# Varying a helical minibinder against a Spo0A-like protein

The binder covers a surface of the Sporulation initiation factor Spo0A-like protein from Frisingicoccus that is built from short helices and loops, with exposed aromatic rings on either side of a cluster of charged side chains. All structures and binding outcomes here are computational estimates, and none has been measured.

Target sequence: MMSTLELKIREILLQARISKAYKGYPFLEYAIYLVIENESRLCHIYNEVYVKVAEHFGVAPTAVEKNLRTLRDAFWQNSGYEYFKEQCGVILYNRPFPREIIEILAEQVEKEMRKEQQ

Starting binder, 72 residues: NQQQKKEKARALLKEGKELIENDEFDDPDDFEDLLSEALDSADAEIRKEAVEILERFYEKLQEKRRRRRQQQ

A model of the two together, with the target as the first chain:
Amino acid sequence: MMSTLELKIREILLQARISKAYKGYPFLEYAIYLVIENESRLCHIYNEVYVKVAEHFGVAPTAVEKNLRTLRDAFWQNSGYEYFKEQCGVILYNRPFPREIIEILAEQVEKEMRKEQQ
Amino acid sequence: NQQQKKEKARALLKEGKELIENDEFDDPDDFEDLLSEALDSADAEIRKEAVEILERFYEKLQEKRRRRRQQQ
């Protein structure tokens, strides 16, 4: 059974048109969860996020990082700029780092969660 | 062998430090690939140093992006 937070994360990823077919999808989903749990993890993204995601899924941290880059490229080539601008209120002039995607999507999830509690 | 792998990893660490100090990185993916072998090293001290270099790279990269956004 998924928590309300986990359901909201999946809902946001669907709205962003991020495909579940990518190996990086579960990595991104859990990374967003970790950042919502403790936003200071963004300050040390490799040790506080990628390593923890890797431990959770039983893979190498470098594999997490590389699969997130692949997902980032697909996202940006598809709908990423428009989604960030129109739905998140964020304008990025360059292809984002995976850290930036995690950060922006985590904020969007928290924003949507706050709206539903009001 | 293990000694050759350690020597290569330490050379990559040195190269990574120099790229950061000289501001000679344009593509973060390439920088992350450069450090990948050190990040995967069997030697815990090499892994720790590689992560420290990578975190320093991320910090500098965020500073550059903040400056560019302010200029626009």

At the start, binder helix 2 faces the target's T62, E65, K66 and R69, with its D29 also reaching target R72 and R95. Helix 3 runs past the target's H44 to N47 segment and on to F97 and E100. Each variant is compared with the parent, the best design so far. Substitutions always refer to the binder.

## 1. D29S/D30G

This variant is predicted to bind much worse, and no reliable pose emerges. In the parent, D29 in helix 2 forms salt bridges with target R69, R72 and R95, while D30 only grazes the first. Serine cannot balance those charges, and glycine may loosen the helix. Either could explain the loss.

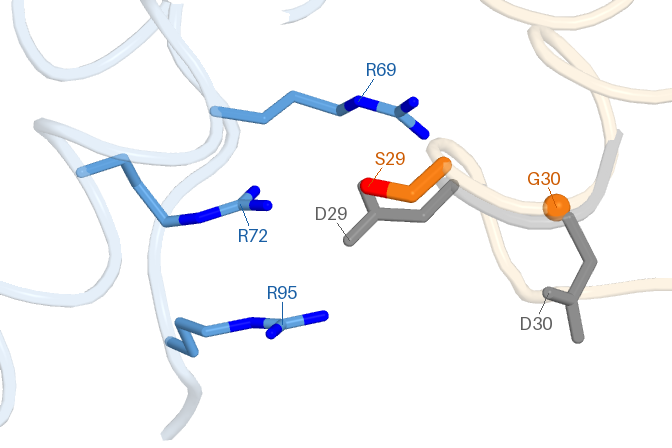
D29S/D30G laid onto the parent's pose beside target R69, R72 and R95, with old side chains gray, new ones orange and target residues blue. Throughout, dashed lines are the polar contacts of just the one model drawn; the discussion ignores those that don't recur across predictions.

## 2. D29Y/L39V

Predicted binding falls sharply, again without a dependable pose. Tyrosine replaces the acid at the arginine cluster with a bulky neutral ring. Farther along helix 2, valine shortens a side chain that rests on target Y46 and T62. The two effects cannot be separated.

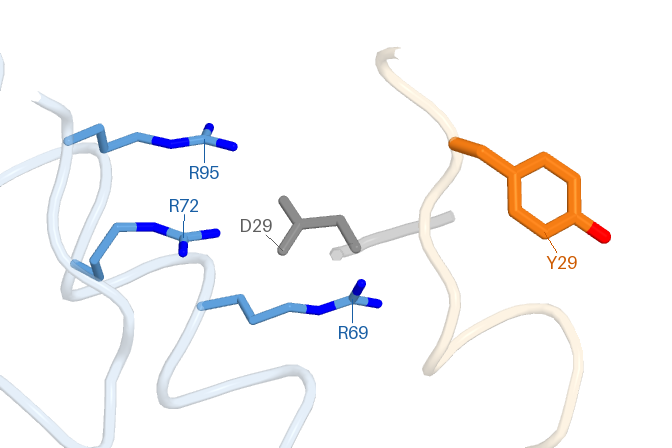
D29Y overlaid on the parent's pose, with target R69, R72 and R95.

## 3. L61T/R68L

The variant is predicted to bind about as well as the parent and is not kept. In helix 3, T61 touches target F97 as leucine did. R68 only brushed target N94, and L68 makes no lasting contact, so little appears to be at stake.

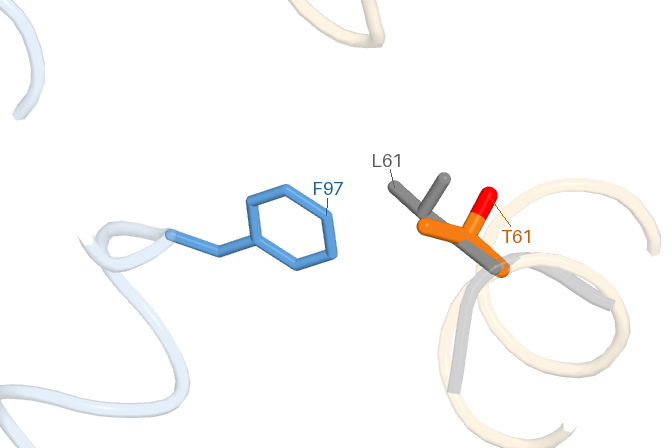
L61T next to target F97.

## 4. D27E/L39E

Much worse binding is predicted, and the model finds no convincing placement. Loop residue D27 scarcely reaches target R95, and glutamate preserves its charge. L39E seems the likelier cause, since it puts a charge where leucine lay against target Y46 and T62, but it is not tested alone.

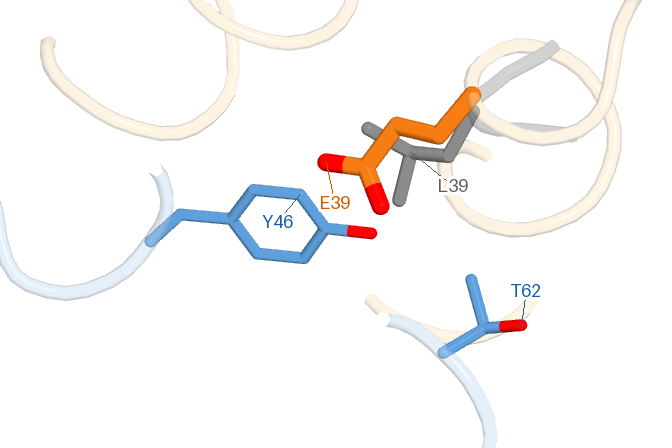
L39E superimposed on the parent's pose, near target Y46 and T62.

## 5. L39R/D40Q/L54E/R65K

These substitutions are predicted to bind far worse, in a different pose. Originally, L39 and L54 lie against target Y46, D40 hydrogen-bonds to target T62, and R65 pairs with target E100. Now R39 takes over E100, Q40 bonds to the backbone of target Y93 and N94, E54 meets target F97, and K65 has no steady partner. Charging both leucines plausibly spoils the Y46 patch, and the new contacts apparently fail to compensate.

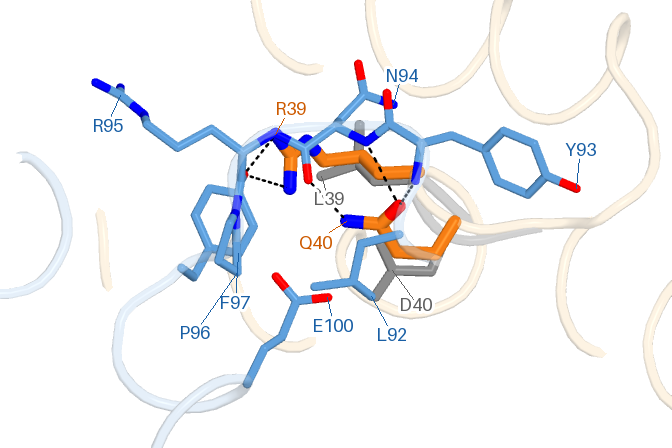
L39R/D40Q with the old binder laid onto the new pose, beside target L92 through F97 and E100.

## 6. V51I/E55D

The prediction is for much worse binding. In helix 3, I51 retains the contact with target Y46 and adds N47. D55 still touches target H44 but lacks the hydrogen bonds E55 made to the target backbone at Y46 and N47. Elsewhere, binder Y58 gains target F97, while binder E32 loses its salt bridge to target R69. The lost polar contacts may account for the drop.

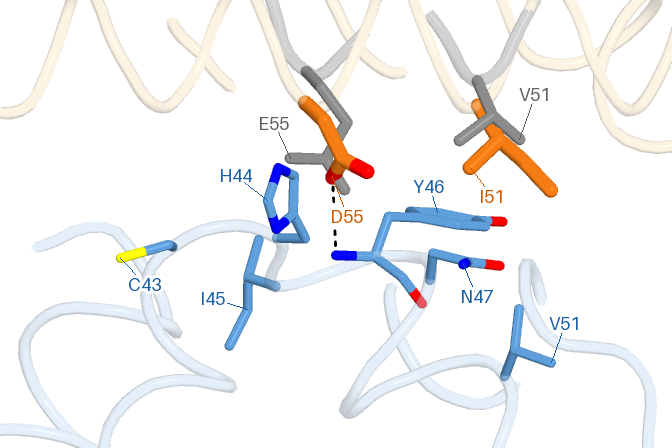
V51I/E55D against target C43 through N47 and the target's own V51.

## 7. D29E/D33I

This pair is also predicted to bind far worse, with no trustworthy pose. E29 keeps the negative charge but holds it farther from the helix, and isoleucine removes the salt bridge from D33 to target R69. The arginine cluster may need a precisely placed acid, both acids, or both conditions.

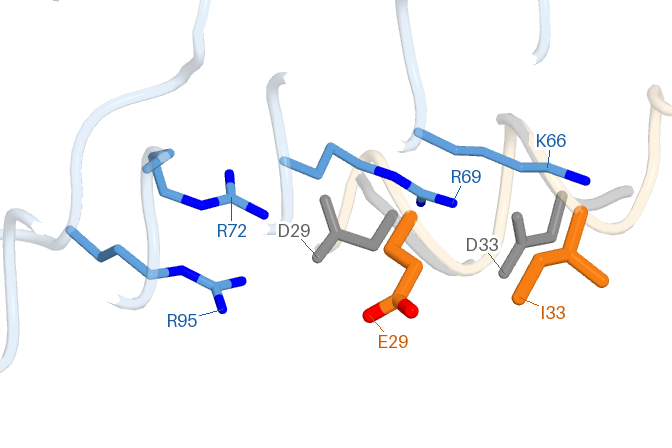
D29E/D33I laid onto the parent's pose, facing target K66, R69, R72 and R95.

## 8. E55D/Y58L/E59N/Q62F

This helix 3 variant is predicted to bind better and becomes the parent. D55 now hydrogen-bonds to the target backbone at I45, Y46 and N47, one residue more than E55 reached. Position 58 shifts from target I45 to Y46. N59 bonds to the backbone of target C43, where E59 had no steady contact, and F62 lies against target F97, R99 and E100, which glutamine only skimmed.

In helix 2, E32 gains target Y46 and L39 gains target P61, while S36 loses its hydrogen bond to target K66. Short polar side chains may let helix 3 settle against the exposed backbone, though no single substitution can take the credit. E55D also appeared in variant 6, so its fit seems to depend on its neighbours.

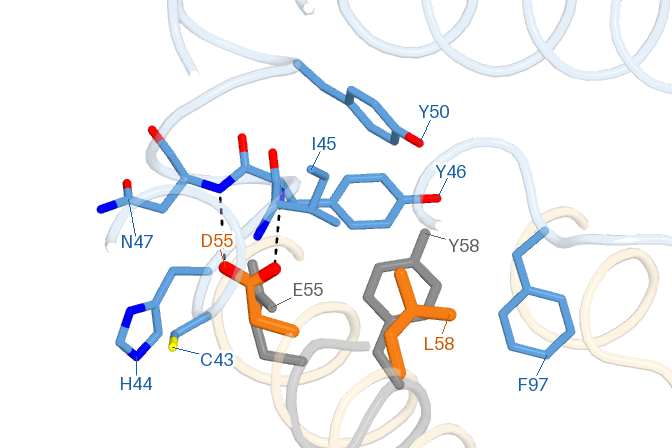
E55D/Y58L beside target C43 through N47, Y50 and F97.

## 9. S36E/R69K

Predicted binding is essentially unchanged, so the parent stays. E36 reaches farther than serine, resting on target T62 and pairing with K66. However, shortening binder R69 to lysine loses a salt bridge to target E100. Binder D29 also loses a backbone hydrogen bond with target R69 and nears the like-charged target E65. Gains and losses may cancel.

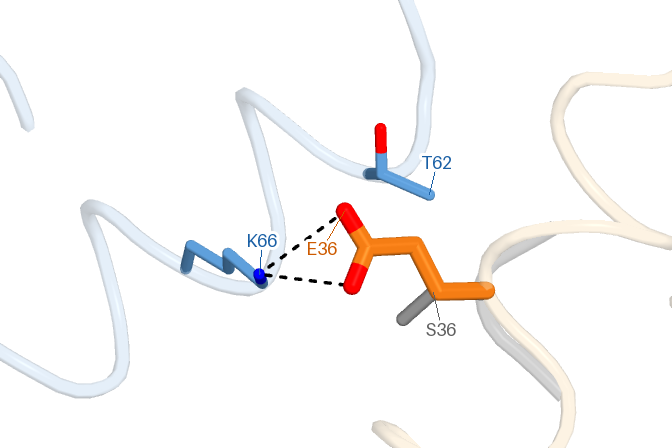
S36E with target T62 and K66.

## 10. E32L/L54V

Better binding is predicted, and both substitutions are carried forward. E32 hydrogen-bonded to target Y46 but sat close to another acid, target E65. Leucine touches both without that repulsion, a plausible source of the gain, although the pair is not separated. V54 keeps leucine's contact with Y46.

The improvement comes despite binder L39 losing target P61 and binder L58 losing Y46. As in variant 9, D29 nears target E65 and gives up its backbone hydrogen bond.

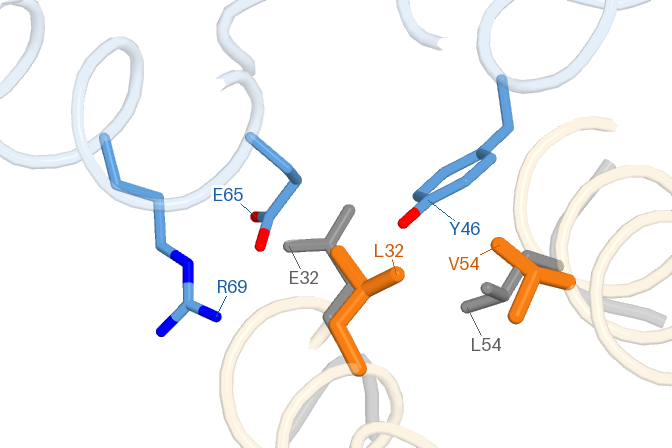
E32L/L54V near target Y46, E65 and R69.

## 11. D29Q/S36A

The variant is predicted to bind much worse. Q29 still touches target R69 and hydrogen-bonds to R72 and R95, but the salt bridges are gone. Position 36 hardly reaches target T62 as either serine or alanine. This points toward the lost charge: neutral hydrogen bonds seem a poor replacement among clustered arginines.

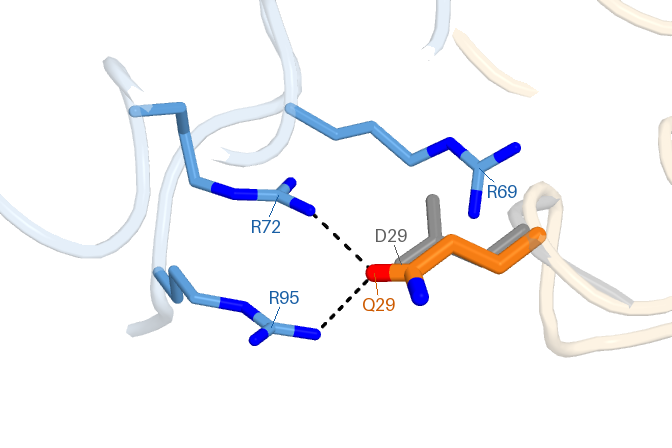
D29Q among target R69, R72 and R95.

## 12. L12N/L61M/F62H/R69Q

Little changes in predicted binding, and the variant is set aside. Position 12 in helix 1 has no steady target contact before or after. M61 stays on target F97, while H62 keeps target R99 but loses F97 and E100. Q69 gives up the E100 salt bridge and only grazes target L92. These contacts near the end of helix 3 appear dispensable.

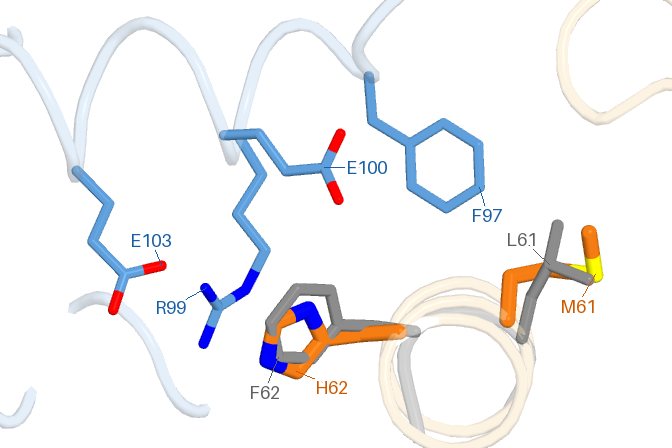
L61M/F62H beside target F97, R99, E100 and E103.

## 13. D29Q/D33T/L39K/L61F

A large loss of binding is predicted. Both aspartates' salt bridges disappear, leaving Q29 hydrogen-bonded to target R69 and T33 without a partner. K39 stays on target Y46 and pairs with E65 but leaves T62, and F61 remains on target F97. Binder L32 loses its contacts and N59 its backbone bond, while L58 gains target I45. As in variant 11, leaving the arginines unpaired is a likely cost.

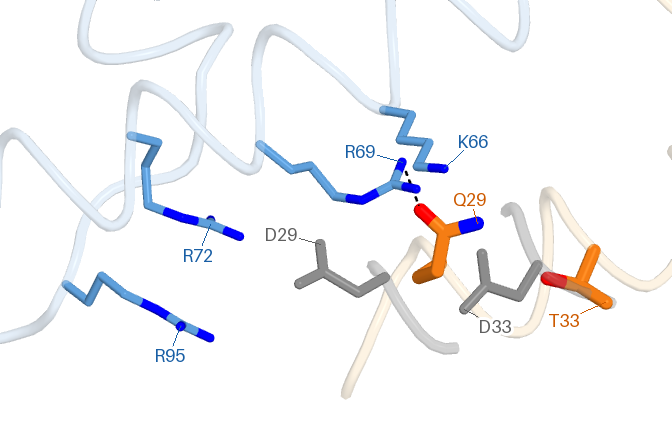
D29Q/D33T opposite target K66, R69, R72 and R95.

## 14. D33H/V51N/V54L/N59K

This combination is predicted to bind far worse and yields no reliable complex. It removes an acid from target R69, makes the valine against target Y46 and N47 polar, and replaces the asparagine bonded to target C43 with a long, charged lysine. L54 was tolerated in earlier parents, so the other changes are more suspect.

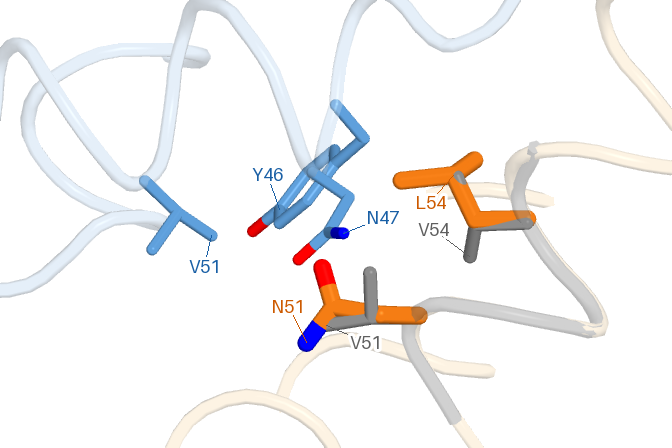
V51N/V54L overlaid on the parent's pose, with target Y46, N47 and V51.

## 15. P28R/F62Q

The pair is predicted to bind better and becomes the parent. Early in helix 2, P28 touched only target F97. Arginine keeps that contact, adds target P98 and forms a salt bridge with E65, despite approaching the like-charged target R69 and R72. Position 62 returns to glutamine, leaving F97 but staying on target R99 and E100 and hydrogen-bonding to the latter. Binder L32 loses target Y46. Either new polar interaction could contribute, and phenylalanine at 62 is evidently not required.

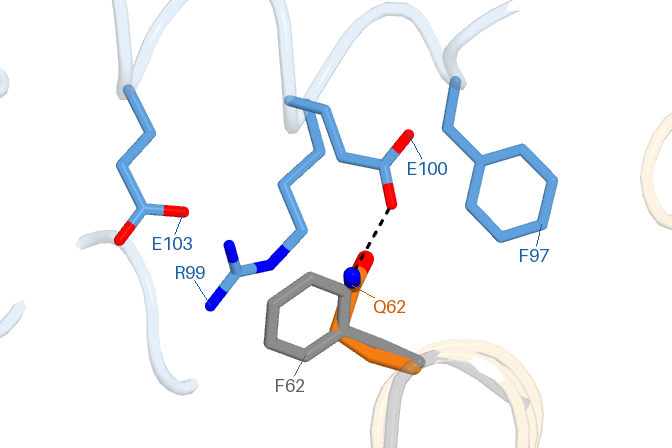
F62Q near target F97, R99, E100 and E103.

## 16. S36T/L61S

Predicted binding stays about level, and the parent is retained. T36 only skims target T62 and K66, much as serine skimmed T62. Even the small S61 still touches target F97, and binder L58 regains target Y46. Both substituted positions again look tolerant.

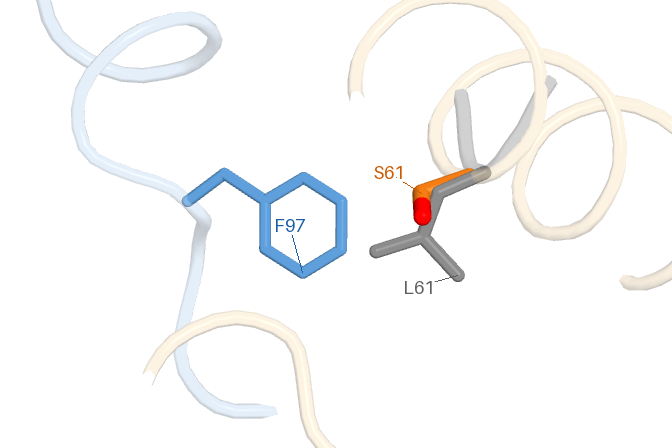
S36T/L61S shown at position 61, beside target F97.

## The resulting design

Variant 15 is the best overall, with a confidently modelled interface and far better predicted binding than the start. It carries P28R/E32L/L54V/E55D/Y58L/E59N.

Final sequence: NQQQKKEKARALLKEGKELIENDEFDDRDDFLDLLSEALDSADAEIRKEAVEIVDRFLNKLQEKRRRRRQQQ

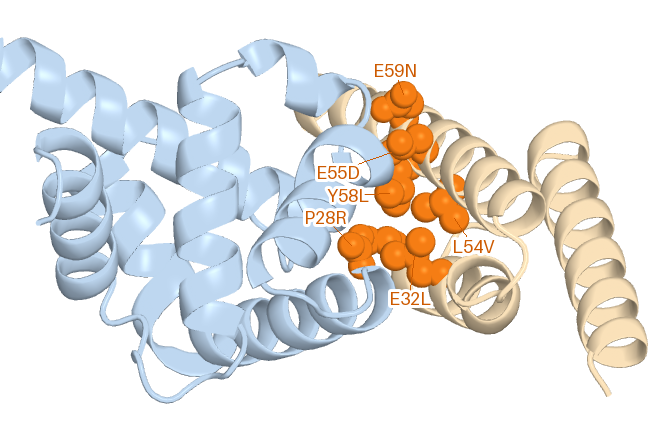
The final complex, with the target pale blue, the binder pale orange and side chains that differ from the start as orange spheres.

## What this target wants

The predictions favor aspartates at binder positions 29 and 33, facing target R69 and, for D29, also R72 and R95. Every variant replacing either fared much worse, though always alongside other substitutions. Near target E65, the favored designs have leucine in place of an acid at 32 and arginine at 28.

Around target Y46, they favor nonpolar side chains: L39, V51, and valine or leucine at 54. Short polar D55 and N59, introduced together with L58, engage the target backbone from C43 to N47. The best design also retains D40 on target T62 and R65 on target F97 and E100, though neither is tested alone. Binder positions 36, 61, 62 and 69 accept several chemistries.

The predictions argue against neutralizing the two aspartates or putting charged or polar groups into the nonpolar patch on Y46.